# Fitting a minibinder to the surface of RsmD

The patch of RsmD that this binder covers is made of a short helix and the loops beside it. The helix presents small alanine and serine side chains, one loop offers a tryptophan, and several arginines lend the area positive charge. The target is the 16S rRNA (guanine(966)-N(2))-methyltransferase RsmD from Alphaproteobacteria, and the binder is an 89-residue miniprotein.

Target sequence: MRIIAGKLRGRRLESPAGRAIRPTSDRLRETLFNFLAHRPQQPLAGARVADLFAGTGALGFEALSRGAHSVCFVEHSHAARRLLHANAEQLGVRAQCHVLARDACRLPWAAQAFDLIFIDPPYRRGLAGRALASARASGWIGPKTWVVIERALGDASEAVAWPGVAETRAQGDSELVILHPTGNGWESSL

Starting binder sequence: SELTPLGYTYEELAELLTEYMEELVNKIRRLIRKARAMKKGSKERKKVVRMTKQRIRDVMAYISVYKDEVPKVVEKYMKKLRELMKQVR

Predicted complex (target, then binder):
Amino acid sequence: MRIIAGKLRGRRLESPAGRAIRPTSDRLRETLFNFLAHRPQQPLAGARVADLFAGTGALGFEALSRGAHSVCFVEHSHAARRLLHANAEQLGVRAQCHVLARDACRLPWAAQAFDLIFIDPPYRRGLAGRALASARASGWIGPKTWVVIERALGDASEAVAWPGVAETRAQGDSELVILHPTGNGWESSL
Amino acid sequence: SELTPLGYTYEELAELLTEYMEELVNKIRRLIRKARAMKKGSKERKKVVRMTKQRIRDVMAYISVYKDEVPKVVEKYMKKLRELMKQVR
């Protein structure tokens, strides 16, 4: 797997030997990051990024390559965290990376919201909605936050509620759910 | 022993969520105290009050996801969160 564009373009990421971590396809990453790059709000430029269910860190490292300021990788697996550390060292970006050994469904309180959050859990486990709910409850999401969810195409078990604009972009057997910033109108009903 | 979808026993899940909910509730109490220390009627105080109410709603939505797995924990913290909501002014 390789970084597609930016200052780290062409650099290789170490991949897991087993099947515990599903890699995001090159095509899906290209679609996602082209969409983000063409937003007038410039969600990547200087962004504080969170990469939930980080795996090898493909999304977070691509964001750094394309101008993000920093990435918080959330990864429960010790083996995957070893890959994250190795990849951060290999790419020379360790100072921009924070690796949090935590369940993305029970996130610690954040002092400051992130600008961009990736949620890319194992497919069909109902984890995206739980992680989104945790990120909202713990202050990881603020009024300017973009959230990107990857799920299996048409997976009703990963339906999410969002008070603002939500878009879906299909790519092969996957789809991206892109949740736009809510601005000063951020709210949820009870 | 019976396991939840996340691989915890129901007792383990209840303990993990209780610990997590106490962490979130304590942070909400700090937000309420922060708002009370600000000038009454100020724009800054109104913003913190609005954010705190939204955070309480988000925490209520979060714990509600677990109603079928740990209903007693959910009931306990929904009651606490409703009481905290009344304190946000």

All structures and binding outcomes described here are computed predictions, not measurements.

In the starting design, the binder's first helix runs along the target loop carrying Arg102, Arg106 and Trp109, while its second lies against the target helix from Arg130 to Ala137. Each candidate makes one substitution in the best design so far and is compared with that design.

## Where the first helix meets the target's arginine loop

The first candidate is Tyr20→Asp. The binder's tyrosine rests against the target's Arg106 and Leu107, with hydrogen bonds to the Leu107 backbone and to Ser134. The substitution is predicted to strengthen binding, and it is carried forward.

Asp20 forms salt bridges with the target's Arg102 and Arg106, while the binder's Glu23 loses its own bridge to Arg102. New hydrogen bonds also link the binder's Pro5 backbone to target Arg125, and its Tyr8 to target Asp103. A short polar side chain probably fits beside these arginines more easily than a bulky ring.

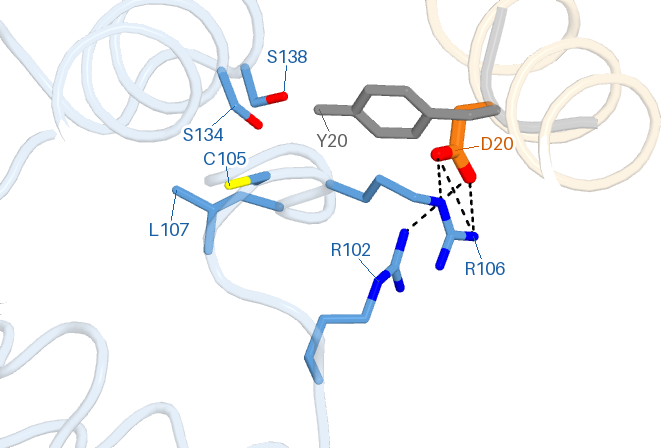
Tyr20→Asp, with the old side chain in gray, the new one in orange, and target residues including Arg102, Arg106 and Leu107 in blue. Throughout, dashed lines are the polar contacts of just the one model drawn; the text follows the consensus of the predictions, so the two can differ.

## The second helix against the target helix

Tyr62→Thr replaces a binder ring that lies across the target's Ala133, Ser134 and Ala137 and hydrogen-bonds to the backbone of its Cys105. By the model, this candidate is far less likely to bind, so tyrosine stays. The model cannot place the binder reliably, but threonine is plausibly too small to cover the shallow surface that those little side chains create.

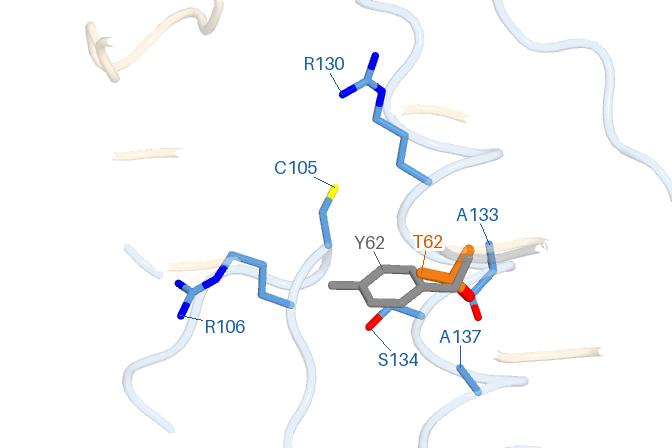
Tyr62→Thr laid onto the earlier design's pose, with target Cys105, Ala133, Ser134 and Ala137.

Farther along the binder helix, Glu69→Asn changes a residue that makes a salt bridge with the target's Arg130. The candidate comes out far behind in the prediction and is dropped. There is no dependable bound structure to inspect. Asparagine is both shorter than glutamate and uncharged, and it is less comfortable in a helix, so the missing salt bridge need not be the cause.

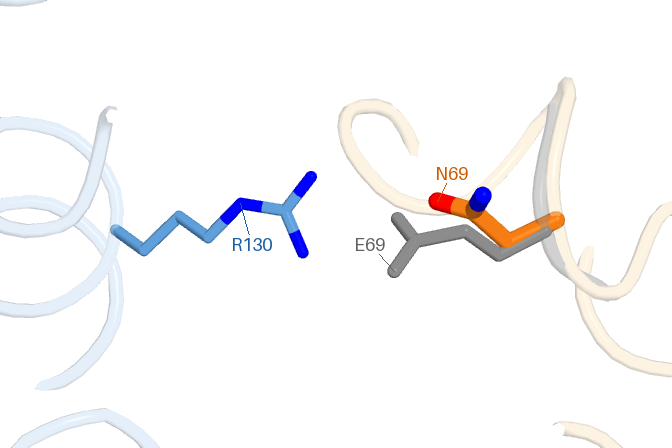
Glu69→Asn superimposed on the earlier design's pose, beside target Arg130.

Val59→Lys alters the binder residue that sits against the target's Ala137. The result is a much poorer predicted binder, and valine is retained. The binding arrangement is again uncertain. A reasonable inference is that lysine brings a charge into a snug, nonpolar contact, where it would have to shed water with no partner to compensate.

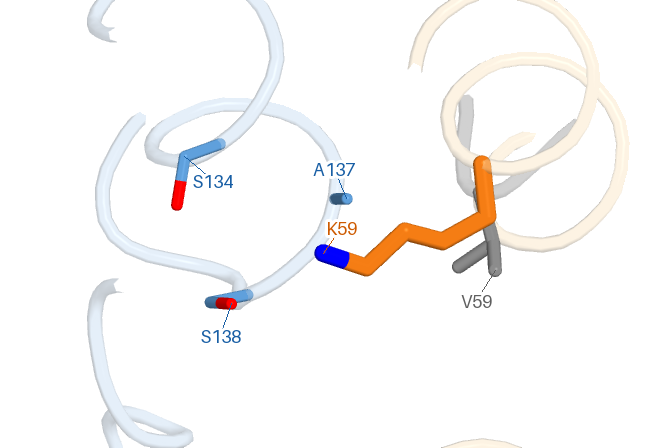
Val59→Lys placed on the earlier design's pose, with target Ser134, Ala137 and Ser138.

In Val65→Leu, the original binder residue leans on the target's Arg130. This candidate is predicted to bind more tightly and becomes the best design so far. Leu65 touches the same arginine, so the contacts alone do not explain the gain. Leucine may fit better along the nonpolar stem of the arginine, and it generally favors a helix more than valine does.

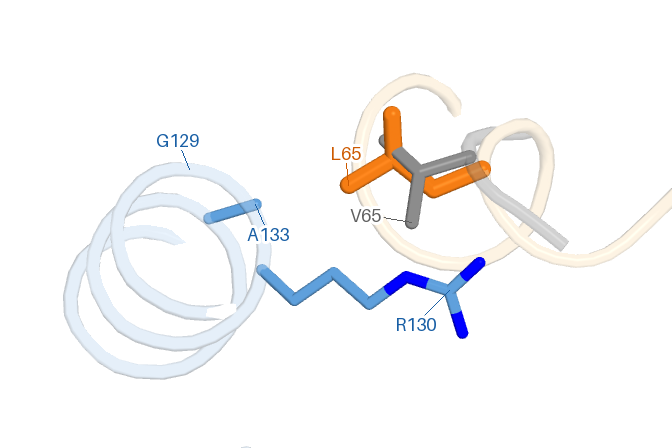
Val65→Leu next to target Gly129, Arg130 and Ala133.

Gln54→Asn shortens a binder side chain that only grazes the target's Arg136 and Leu190. Predicted binding is about the same, and glutamine remains. Asn54 makes equally faint contact with the target's Glu187, which suggests that this position is too peripheral for either amide to contribute much.

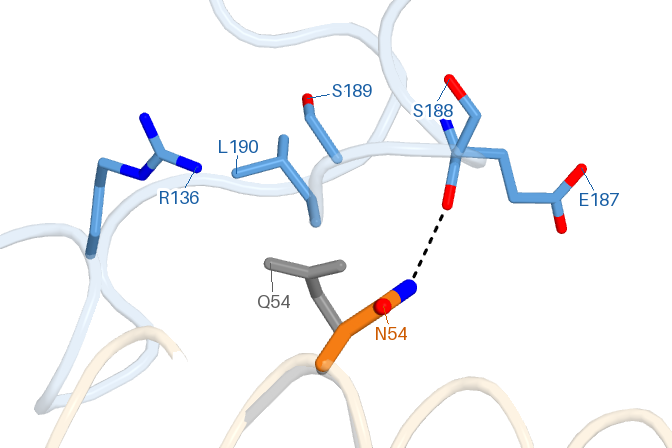
Gln54→Asn with target Arg136, Glu187 and Leu190.

## Along the target loop from Arg102 to Trp109

Asp20→Glu adds one methylene group to the binder residue that pairs with the target's Arg102 and Arg106. The candidate is predicted to bind far more weakly, so aspartate keeps its place.

Glu20 still touches the target's Arg106, as the binder's Leu17 now does, but both salt bridges are gone. Because the charge is unchanged, geometry is the likely cause: the longer side chain seems to put its polar end in a less suitable spot.

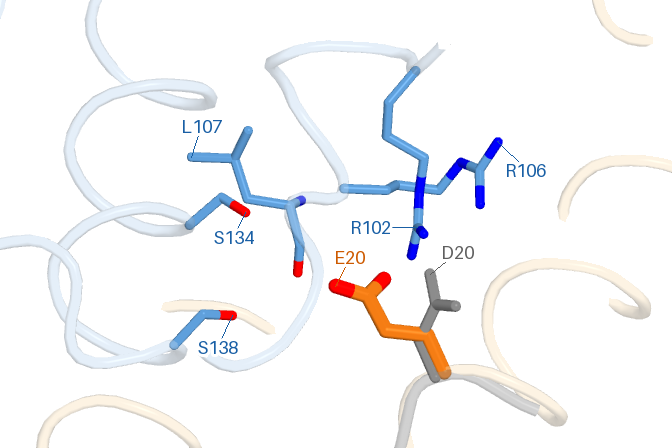
Asp20→Glu among target Arg102, Arg106 and Leu107.

Lys27→Gly removes a binder side chain that lies against the target's Trp109. This candidate comes out ahead in the prediction, and Gly27 joins Asp20 and Leu65 in the best design so far.

Glycine itself hardly reaches the tryptophan. However, the binder's Glu23 now meets target Pro108 and hydrogen-bonds to the Trp109 backbone, and the binder's Pro5 settles against target Arg130. Removing the lysine may let its neighbors approach more closely, and it also takes a positive charge away from an arginine-rich surface.

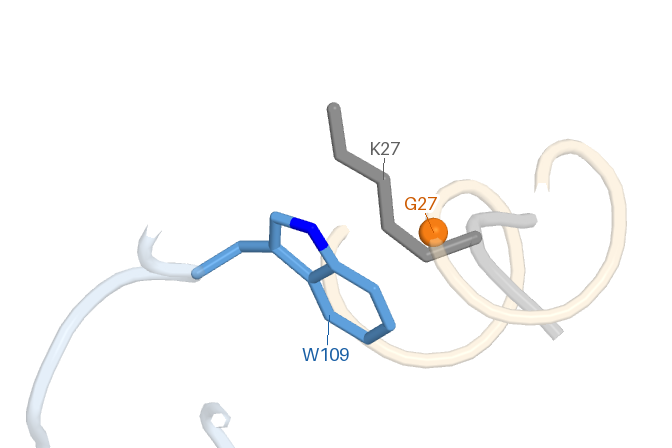
Lys27→Gly opposite target Trp109.

Asp20→Asn puts a neutral amide of similar size in place of the binder carboxylate that bridges to target Arg102 and Arg106. The two designs come out about level in the prediction, and Asp20 stays.

Asn20 contacts the target's Arg106 and hydrogen-bonds to its Leu107 backbone. Among other shifts, the binder's Glu23 leaves target Trp109 and pairs with Arg102 again. Taken with tyrosine and glutamate, this suggests that a short polar side chain matters more at position 20 than a negative charge does.

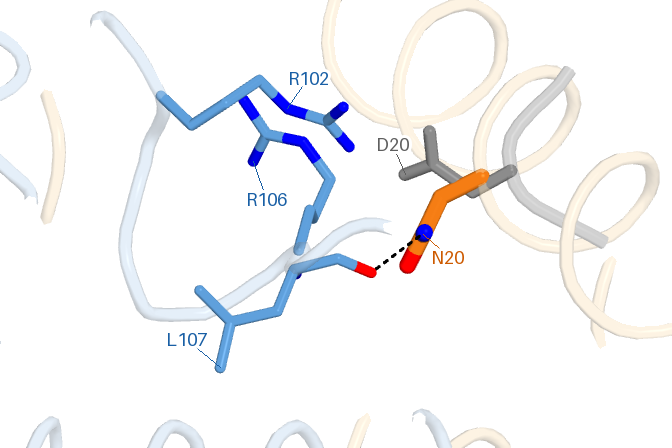
Asp20→Asn with target Arg102, Arg106 and Leu107.

One helical turn away, Leu16→Gln changes another binder residue that rests on the target's Arg106. Predicted binding is essentially unchanged, so leucine is kept. Gln16 holds the contact and adds a hydrogen bond to that arginine, while the binder's Pro5 slips off target Arg130. The new bond may simply replace one that glutamine would otherwise make with water.

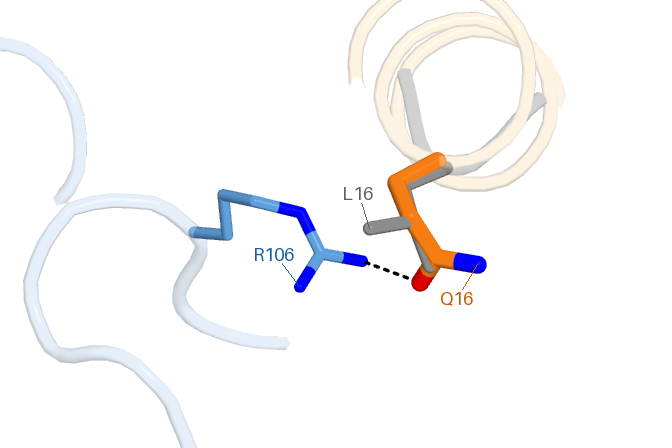
Leu16→Gln beside target Arg106.

## The target helix from Ala137 to Arg130

Val59→Met puts a longer side chain at the binder's contact with target Ala137. It makes little difference to predicted binding and is not adopted. Met59 touches the same alanine, and the binder's Arg55 gains a contact with target Gly139. Methionine is about as long as lysine, so the earlier loss at this position more likely reflects charge than size.

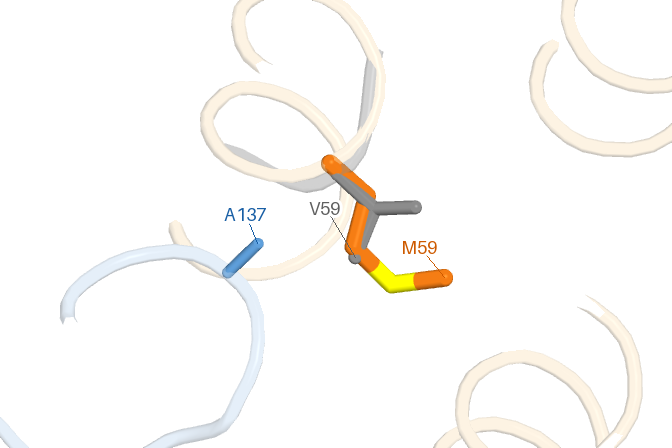
Val59→Met facing target Ala137.

Tyr62→Phe removes the hydroxyl through which the binder bonds to the target's Cys105 backbone, leaving the ring that covers Ala133, Ser134 and Ala137. The candidate is about as good a predicted binder as its parent, which remains the best design so far. Phe62 loses the hydrogen bond but covers the same surface, and the binder's Ile28 parts from target Trp109. The ring appears to be the useful part of the tyrosine.

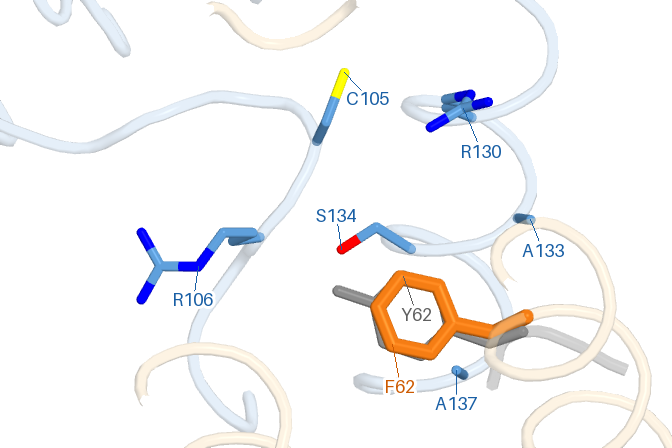
Tyr62→Phe over target Cys105, Ala133, Ser134 and Ala137.

Tyr62→His puts a smaller, more polar ring in place of that same tyrosine, with its hold on the target helix and the Cys105 backbone. The prediction is again about even, and tyrosine is retained. His62 lies on the target's Ala133, Ser134 and Ala137 without the backbone bond. All the rings tried here serve where threonine does not, pointing to a need for a flat side chain.

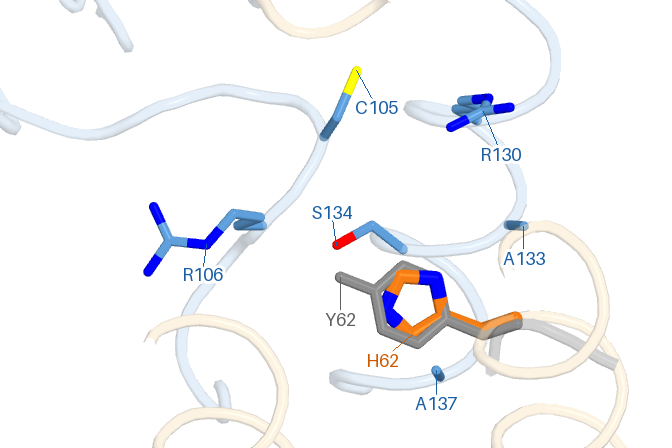
Tyr62→His with target Cys105, Ala133, Ser134 and Ala137.

Tyr66→Arg exchanges a binder ring that rests against the target's Arg130. The substitution is predicted to weaken binding and is set aside. Arg66 gains a hydrogen bond to the target's Cys105 backbone, but it also brings a positive charge close to Arg130. Repulsion probably outweighs the new bond, although contacts made by the binder's Pro5, Leu6 and Tyr8 also shift and may contribute.

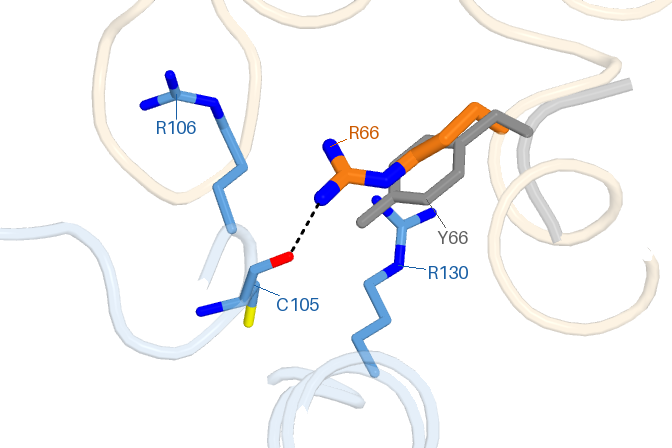
Tyr66→Arg near target Cys105, Arg106 and Arg130.

## Around the edges of the patch

Ile28→Leu moves the branch point of a binder side chain that touches the target's Trp109. By the model, binding is about as likely as before, so isoleucine stays. Leu28 meets the same tryptophan, whose broad ring seems to accept either nonpolar shape.

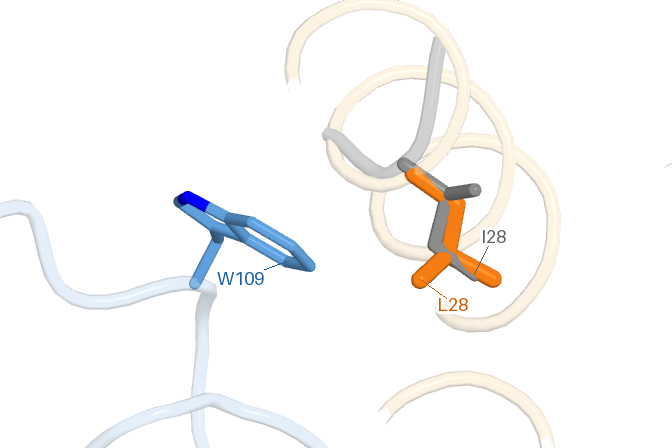
Ile28→Leu against target Trp109.

Glu69→Gln neutralizes the binder's salt-bridge partner for target Arg130 without shortening it. Predicted binding holds roughly steady, and glutamate is kept.

Gln69 has no lasting contact with the target, and the binder's Tyr66 also loses touch with Arg130. The salt bridge therefore looks dispensable in this design. Asparagine may have fared so differently because it suits a helix less well, but it was tried before Leu65 and Gly27 were present, so the comparison is imperfect.

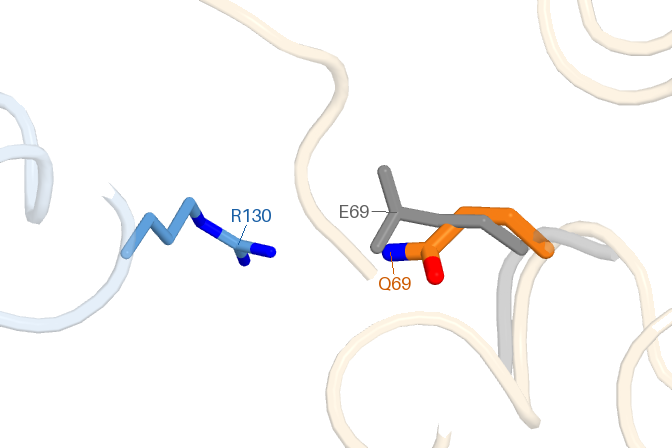
Glu69→Gln alongside target Arg130.

Leu16→Trp places a large aromatic group where the binder's leucine meets target Arg106. This candidate is a poorer predicted binder and goes no further. Trp16 still touches the arginine, but the binder's Asp20 loses its salbridge to it. The binder's Pro5 also leaves target Arg130, while its Glu23 regains a bridge to target Arg102. The added bulk probably disturbs the fit around Arg106 in a way that the slimmer leucine and glutamine do not.

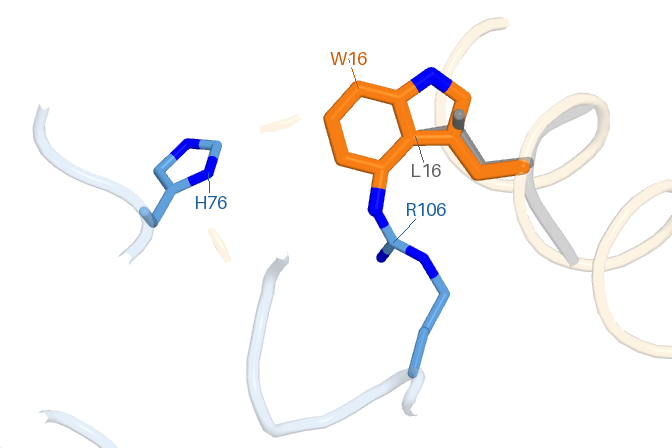
Leu16→Trp with target His76 and Arg106.

In the loop ahead of the binder's first helix, Leu6→Glu changes a residue that contacts the target's Cys105. The candidate comes out neither ahead nor behind in the prediction, and leucine remains. Glu6 keeps that contact, reaches the target's Leu127 and Arg130, and forms a salt bridge with the latter. A charge pair on a loop may gain too little to repay the cost of shedding water and holding still.

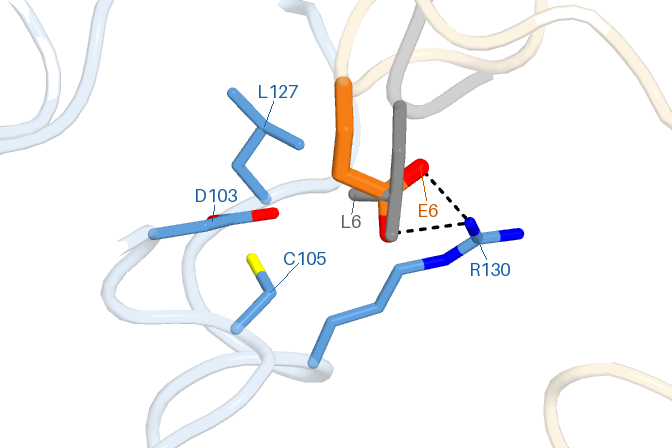
Leu6→Glu among target Asp103, Cys105, Leu127 and Arg130.

## The interface as a whole

The best design overall carries Tyr20→Asp + Lys27→Gly + Val65→Leu, and it is predicted to bind far more tightly than the starting design.

Final binder sequence: SELTPLGYTYEELAELLTEDMEELVNGIRRLIRKARAMKKGSKERKKVVRMTKQRIRDVMAYISLYKDEVPKVVEKYMKKLRELMKQVR

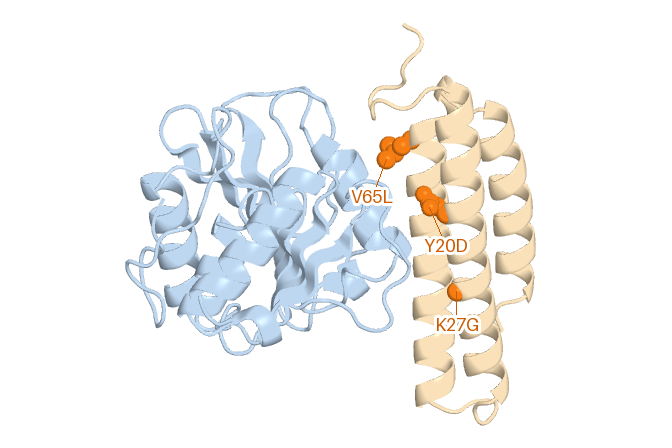
The whole final complex, with the target in pale blue, the binder in pale orange, and side chains that differ from the start as orange spheres.

Along the target loop, the predictions favor a short polar residue, aspartate or asparagine, at binder position 20, facing Arg102 and Arg106. Binder position 16 suits a medium-sized side chain such as leucine or glutamine. The target's Trp109 is met by the binder's nonpolar Leu24, Ile28 and Leu31, with leucine serving equally at 28 and glycine preferred to lysine at 27.

Against the target helix, the predictions favor a flat ring at binder position 62, an uncharged, nonpolar side chain at 59, leucine over valine at 65, and tyrosine over arginine at 66. Binder position 69 accepts glutamate or glutamine.

The choices to avoid in the binder, by the model, are a positive charge at 59 or 66, threonine at 62, asparagine at 69, tryptophan at 16, and the longer glutamate or tyrosine at 20. For all its arginines, this surface appears to reward side chains of a suitable size and shape more consistently than it rewards extra salt bridges.